Reading the interface between a minibinder and a peroxiredoxin

The target, a thioredoxin-dependent peroxiredoxin from Chloroflexota: MPVVGEKAPDFELANQDGQTVRLSDFRGKKVVLFAFPKAGTSGCTTQACGLRDEFPHIEGANAVVLGLSPDQPEDLKKWQTEENLPYDLLSDPEHTVLDAWGVWGEKSMYGKTYMGVIRSHWIIDEAGTVADAHIKVSPQKSVEFVRKFLAE

The starting design, an 84-residue minibinder: DKEEESVMQQFGIFGFELLMDKALYHASTREGFDQFLVDEMEEAIQEMSRSTGESVDDLRREFREGRQRSVELMWRIFQRARAQ

The predicted pose of the binder on its target:
């Protein structure tokens, strides 16, 4: 699991259009990377749309946004279109990247346990180093922390 | 007390605390709290069905039953925590 001050592990994943995206493609820019459980659900939509609404500020801070989930590219594309998300969503259906980043874990609801995504975000700096990290973050807090971090 | 601990364990202690923190953004009335729990269940149902292959309809039925057994107690815990 990457920690603040460490080089972020690189990855290569298909986006919502099936195009390959690598974290290393974004050297020279900050990356707001957020992990979310399931495209189309209310909490995920709150987080994603909050980042959309902050997108002019994020761009103004020389940053891009990338979403990460086990959803298939087709489901990500549908959600991106429906919510007018101006940034890429990356598909990790085997949860390999989610696992490497420490956010594929056991969850429980009403006594039933299952493996899923621990809602989180990171900010990776222009050199590819983890500059900020918030694991187990609520949708509203995630957006608030990103906004505050990027404000100087 | 024992009943409260049992309910909290159904989500894991940290899972339950996170759930209550999220509820602060959505629930000022009992009706709002009920709807919030429905929405949170739906997210978990969709994620769980993707991971396990279980039917969404079966999971909805299971979780509706679980919510009905515990929602009154969860509301009281939430109100007490909010009052502090």
């Amino acid at each position: 699991m990457p920690v603040v001050g460490e080089k972020a592990p690189d990855f290569e994943l298909a986006n919502q259009d099936g195009q390959t995206v690598r974290l290393s493609d974004f050297r020279g820019k900050k990356v707001v990377l957020f992990a979310f459980p399931k495209a189309g659900t209310s909490g995920c939509t709150t987080q994603a749309c909050g980042l959309r609404d902050e997108f002019p500020h994020i761009e103004g801070a020389n940053a891009v946004v990338l979403g990460l989930s086990p959803d298939q590219p087709e489901d990500l594309k549908k959600w991106q279109t429906e919510e007018n998300l101006p940034y890429d969503l990356l598909s990790d259906p085997e949860h390999t990247v989610l696992d490497a980043w420490g956010v594929w874990g056991e969850k429980s609801m009403y006594g039933k346990t299952y493996m899923g995504v621990i809602r989180s975000h990171w900010i990776i700096d222009e050199a590819g180093t983890v500059a900020d990290a918030h694991i187990k973050v609520s949708p509203q807090k995630s957006v608030e922390f990103v906004r505050k971090f990027l404000a100087e | 007390d024992k009943e409260e601990e049992s309910v909290m364990q159904q989500f894991g202690i940290f899972g339950f605390e996170l759930l209550m923190d999220k509820a602060l953004y959505h629930a000022s009335t009992r009706e709002g709290f009920d709807q919030f729990l429905v929405d949170e269940m739906e997210e978990a149902i969709q994620e769980m069905s993707r991971s396990t292959g279980e039917s969404v309809d079966d999971l909805r039925r299971e979780f509706r039953e679980g919510r009905q057994r515990s929602v009154e107690l969860m509301w009281r815990i939430f109100q007490r925590a909010r009052a502090q």

The site includes the target's Pro37 to Thr46 stretch, its strands and loops from Trp104 to Arg119, and a patch around its Gln140. Below, residues belong to the binder unless marked as the target's. Every structure and outcome here is computed, and nothing has been measured.

Glu43 hydrogen-bonds to target Thr41 and Gly43 and forms a salt bridge with target Arg119, while Ala44 rests on target Met109. Is Glu43His with Ala44Met affinity-enhancing, affinity-reducing or neutral?

Result: Predicted to be strongly affinity-reducing, with no reliable pose. Lost charge pairing or crowding at position 44 could be responsible.

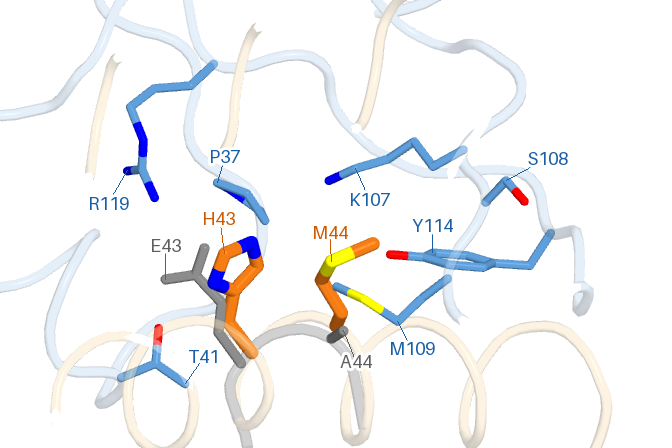
Glu43His and Ala44Met near target Thr41, Met109 and Arg119, with old side chains gray, new ones orange and target residues blue. Each close-up shows one of several predicted models, with close polar atoms joined by dashes; a bond that most other predictions lack is treated as absent in the text.

Met41 lies against target Met109 and Tyr110, and Ser51 hydrogen-bonds to the backbone of target Met115. With Met41Tyr and Ser51Thr, is binding tightened or loosened?

Result: Loosened, by the look of the model. Tyr41 adds a hydrogen bond to target Tyr110 and Thr51 reaches target Trp104, but Gln10 and Arg67 lose packing around the Tyr110 loop, perhaps displaced by added bulk.

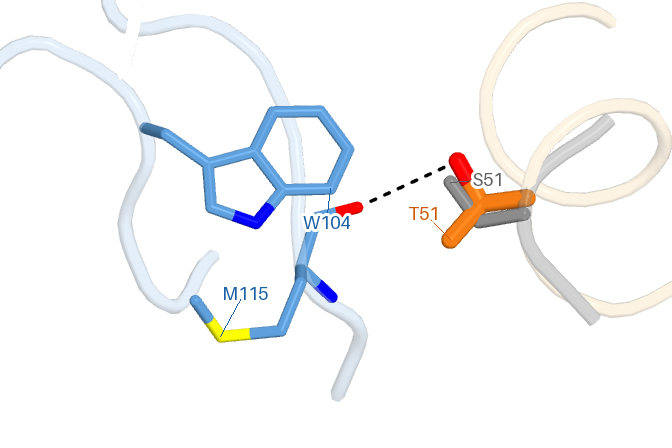
Ser51Thr beside target Trp104 and Met115.

Glu40 grazes target Met109. Glu47 pairs with target Lys107, hydrogen-bonds to the backbone of target Val117 and nestles among target Pro37, Tyr114 and Gly116. How do Glu40Phe and Glu47Asp affect complex formation?

Result: It is predicted to be heavily disfavoured. No dependable pose emerges, and this variant alone cannot separate the substitutions.

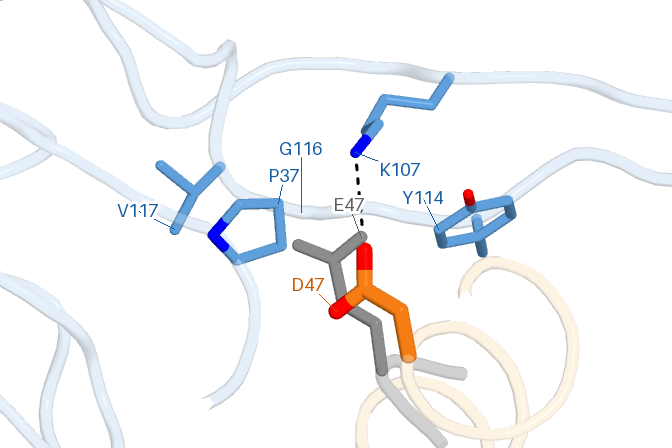
Glu47Asp near target Lys107, Tyr114 and Val117.

If Glu47Asp were made alone, changing that same partner of target Lys107 and Val117, would the binder lose grip?

Result: Yes, its predicted grip loosens. Asp47 still meets target Lys107 and Tyr114 but loses the backbone bond and other packing, probably because it is one carbon shorter. The milder loss suggests that Glu40Phe adds harm in the previous variant.

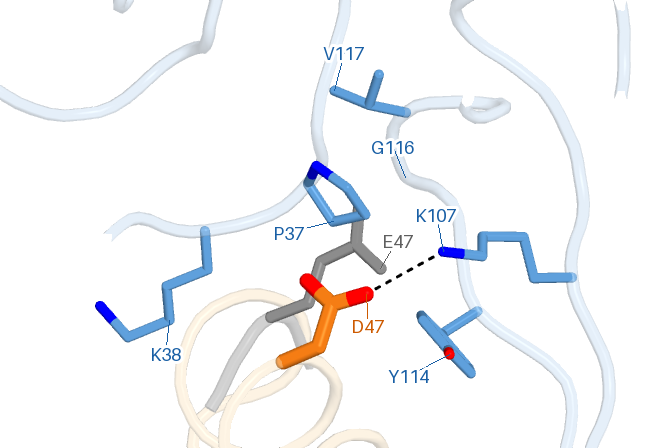
Glu47Asp among target Pro37, Lys107 and Val117.

Glu47 pairs with target Lys107, and Arg67 leans on target Tyr110. What would you expect Glu47Lys with Arg67Pro to do to binding?

Result: It is expected to weaken greatly, and no pose is trustworthy. Lysine may repel target Lys107, and proline may disrupt helix 4.

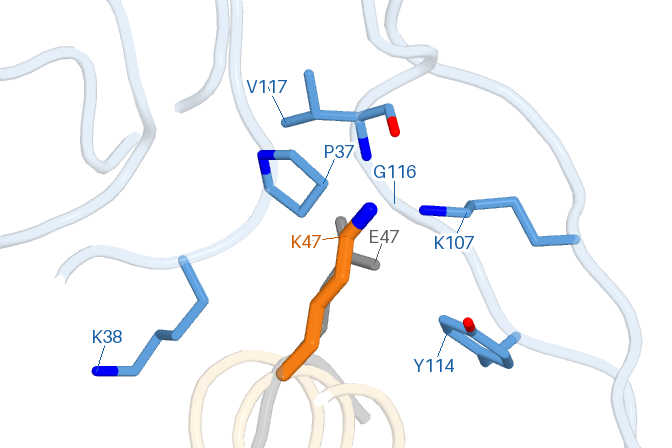
Glu47Lys laid onto the earlier design's pose, near target Lys107 and Tyr114.

Leu37 brushes target Tyr110, and Glu54 forms a salt bridge with target Lys112. How would you classify Leu37Ala with Glu54Gln?

Result: Affinity-reducing, as computed. Ala37 makes no lasting contact, and Gln54 only skims target Lys112, which Leu59 also leaves. These losses may outweigh new hydrogen bonds elsewhere.

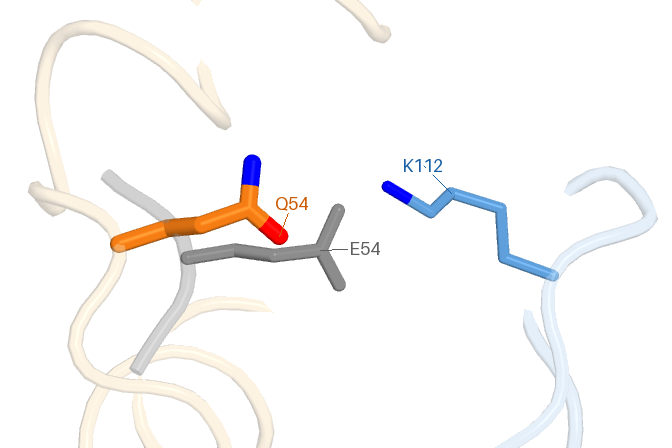
Glu54Gln beside target Lys112.

Glu47 pairs with target Lys107, while Glu62 hardly reaches target Lys112. With Glu47Gln and Glu62Asp, is binding tightened or loosened?

Result: Loosened, in the prediction. Gln47 keeps the backbone bond to target Val117 but has no salt bridge, while Asp62 gains one with target Lys112. Charge therefore seems to matter at position 47, as well as length.

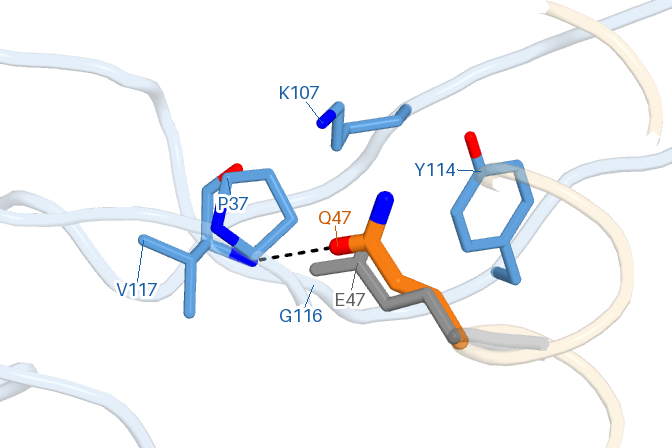
Glu47Gln near target Lys107 and Val117.

Gln10 makes backbone hydrogen bonds with target Ser108, Tyr110 and Gly111, and Met41 touches target Met109 and Tyr110. What do Gln10Tyr and Met41Gln do to complex formation?

Result: It is predicted to be disfavoured. Both new residues bond to target Tyr110 but give up their other partners, which may weaken the hold on this loop.

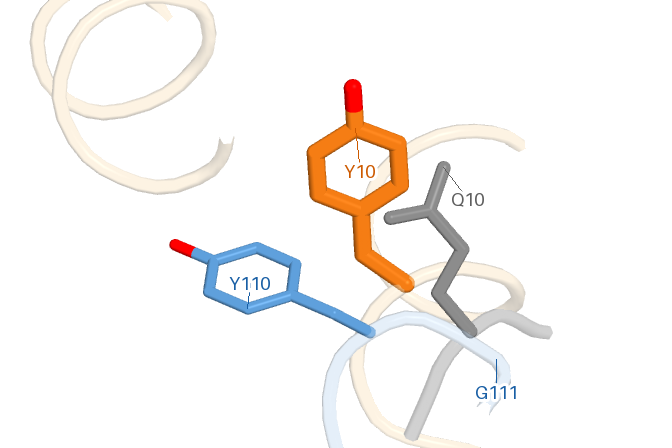
Gln10Tyr beside target Tyr110 and Gly111.

Glu54 pairs with target Lys112. Would the Glu54Val variant lose grip?

Result: No, its modelled grip stays about the same, and the starting design remains the running best. Val54 has no stable target contact, while Asp21 gains a salt bridge with target Lys141. The old bridge seems dispensable, or the new one compensates.

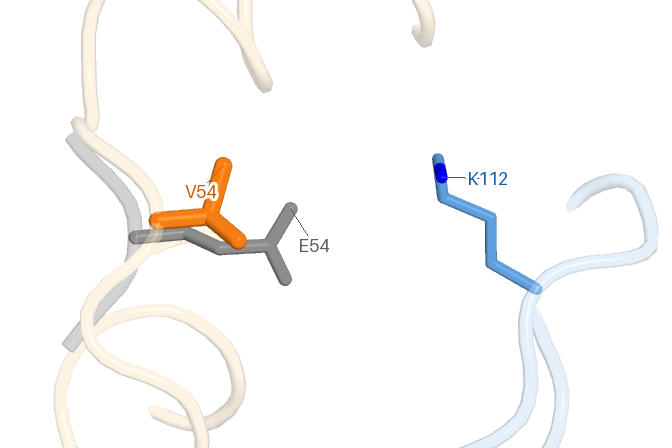
Glu54Val beside target Lys112.

Met41 sits against target Met109 and Tyr110. What, if anything, would you expect Met41Glu to do to binding?

Result: It is predicted to strengthen greatly, and this variant becomes the running best. Glu41 keeps both contacts and hydrogen-bonds to target Tyr110. Tyrosine and glutamine also make that bond in their paired variants, so glutamate's advantage may be its negative charge beside a lysine-bearing stretch of the target.

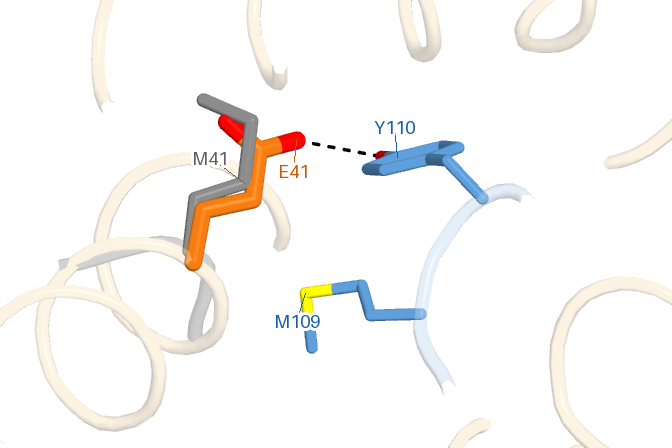
Met41Glu beside target Met109 and Tyr110.

In the running best, Glu47 and Glu62 pair with target Lys107 and Lys112, respectively. Is Glu47Asn with Glu62Leu affinity-enhancing, affinity-reducing or neutral?

Result: Computed to be sharply affinity-reducing. Asn47 touches only target Tyr114, Leu62 merely rests against target Lys112, and Arg50 loses its bond to target Pro37. Removing two salt bridges probably contributes.

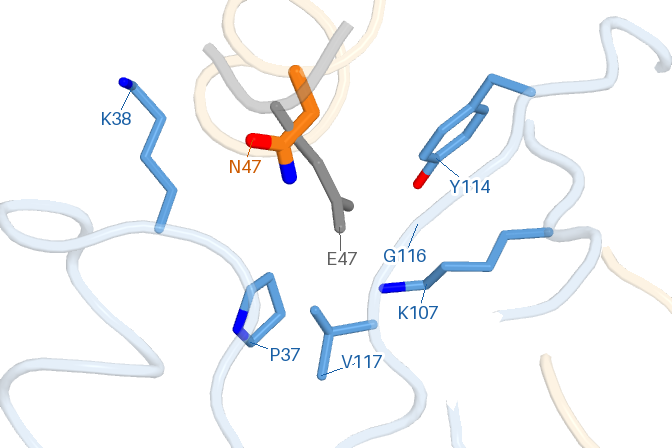
Glu47Asn near target Pro37, Lys107 and Tyr114.

Tyr25 lies on target Gln140, and Glu47 links target Lys107 and Val117. With Tyr25Leu and Glu47Asp, is binding tightened or loosened?

Result: Loosened, judging by the model. Leu25 preserves its contact, while Asp47 again misses the target backbone, making it the likelier cause.

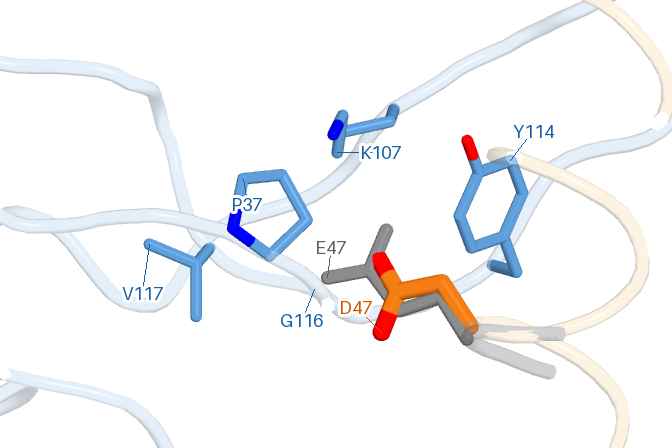
Glu47Asp near target Lys107, Gly116 and Val117.

Glu47 and Glu54 form salt bridges with target Lys107 and Lys112, respectively. How does complex formation fare with Glu47Asp and Glu54Phe?

Result: It is predicted to be disfavoured. Phe54 finds no consistent partner, and Asp47 holds only target Lys107 and Tyr114. Since valine is tolerated at position 54, the shortened acid is the stronger suspect.

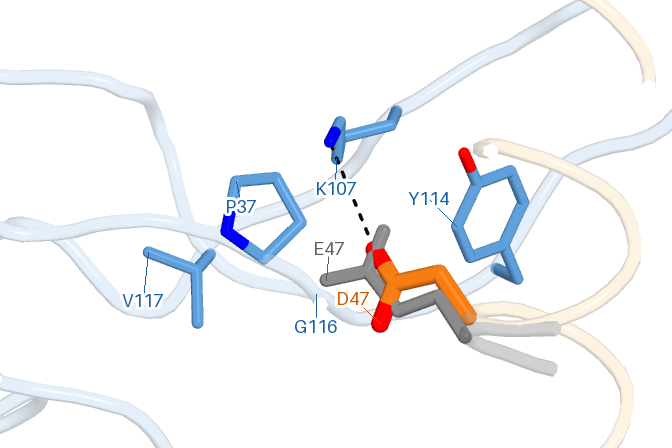
Glu47Asp among target Pro37, Lys107 and Tyr114.

Ser51 now only grazes target Trp104 and Met115, while Phe63 contacts target Met109, Tyr110 and Lys112. Would a variant with Ser51Thr and Phe63Leu lose grip?

Result: No, its predicted grip tightens, and both substitutions join the running best. Thr51 stays peripheral, Leu63 touches only target Tyr110, and Asp39 gains contact with target Ser42. These contacts do not readily explain the improvement.

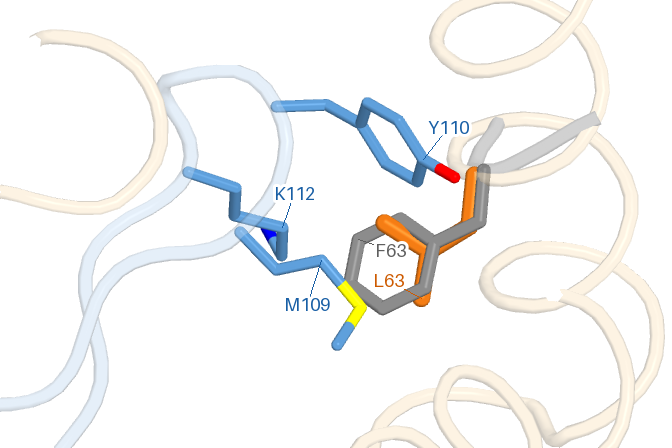
Phe63Leu beside target Met109, Tyr110 and Lys112.

Phe14 has no regular target partner, and His26 hydrogen-bonds to target Gln140. What would you expect Phe14Ala with His26Lys to do to binding?

Result: It is expected to strengthen, and both are carried forward. The new side chains touch the target only lightly, but Leu18 now meets target Lys136, and Asp21 bonds to target Ser138 and Lys141. Helix 2 may sit better, though neither substitution can be credited alone.

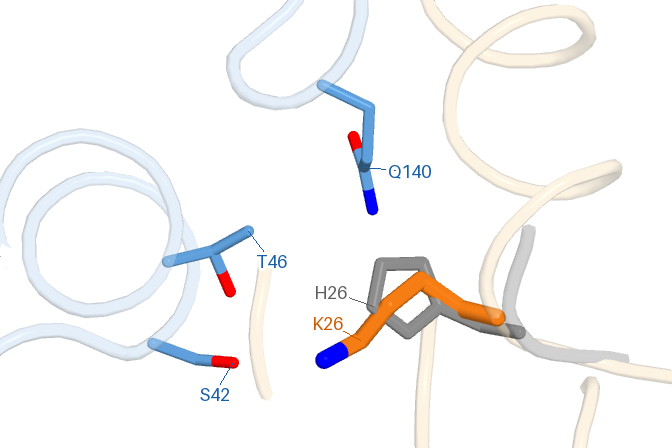
His26Lys near target Ser42, Thr46 and Gln140.

Leu37 and Glu40 lightly touch target Tyr110 and Met109, respectively. How would you classify Leu37Met with Glu40Leu?

Result: Strongly affinity-reducing, as modelled. Both contacts stay faint, while Ile13 and Phe16 gain packing, Leu18 loses its own, and Asp21 loses its salt bridge. The harm may come indirectly, through a shifted fit.

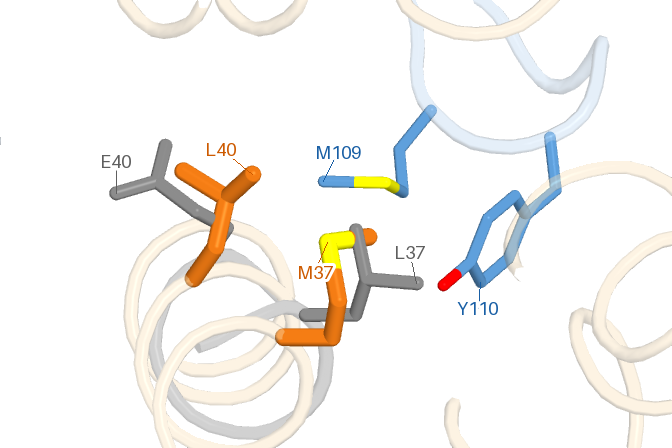
Leu37Met and Glu40Leu near target Met109 and Tyr110.

Gln10 bonds to target Ser108, Tyr110 and Gly111, and Thr51 skims target Trp104 and Met115. With Gln10Val and Thr51Phe, is binding tightened or loosened?

Result: Greatly loosened, in the prediction. Val10 loses those bonds. Phe51 reaches target Pro70, His95 and Trp104, but may crowd out Arg50, which leaves target Pro37, Pro70 and Asp71.

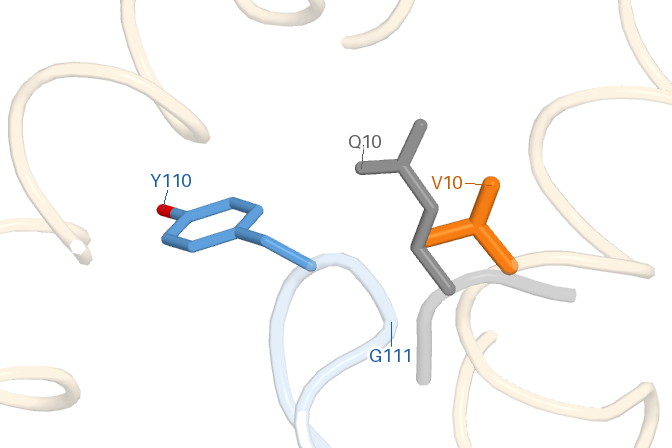
Gln10Val beside target Tyr110 and Gly111.

The overall best carries Phe14Ala, His26Lys, Met41Glu, Ser51Thr and Phe63Leu. It is predicted to bind far better than the start, through a confidently modelled interface.

Its sequence: DKEEESVMQQFGIAGFELLMDKALYKASTREGFDQFLVDEEEEAIQEMSRTTGESVDDLRRELREGRQRSVELMWRIFQRARAQ

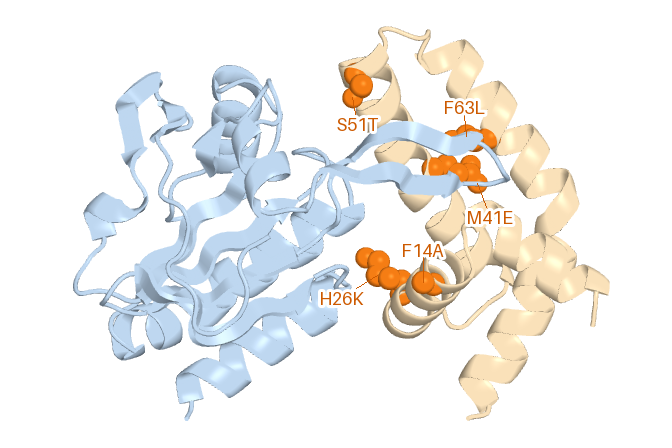
The final complex, with the target pale blue, the binder pale orange and side chains that differ from the start as orange spheres.

For this target, the predictions favour an acidic face on helix 3. Glutamate at position 41, against target Met109 and Tyr110, gives the only gain traced to a single substitution. Position 47 appears to need glutamate's length and charge to reach both target Lys107 and the backbone of target Val117. Glu43 and Arg50 complement target Arg119 and Asp71, and Gln10 holds the target's Tyr110 loop, though support for these comes from contacts and paired substitutions. On helix 2, Leu18 and Asp21 add packing and polar bonds.

The predictions tolerate valine at position 54 and favour Thr51 with Leu63, and Ala14 with Lys26. They argue against shortening, neutralising or reversing the charge of Glu47. More tentatively, they discourage replacing Gln10, Leu37 or Glu43, hydrophobic residues at 40, large side chains at 44 or 51, and proline in helix 4.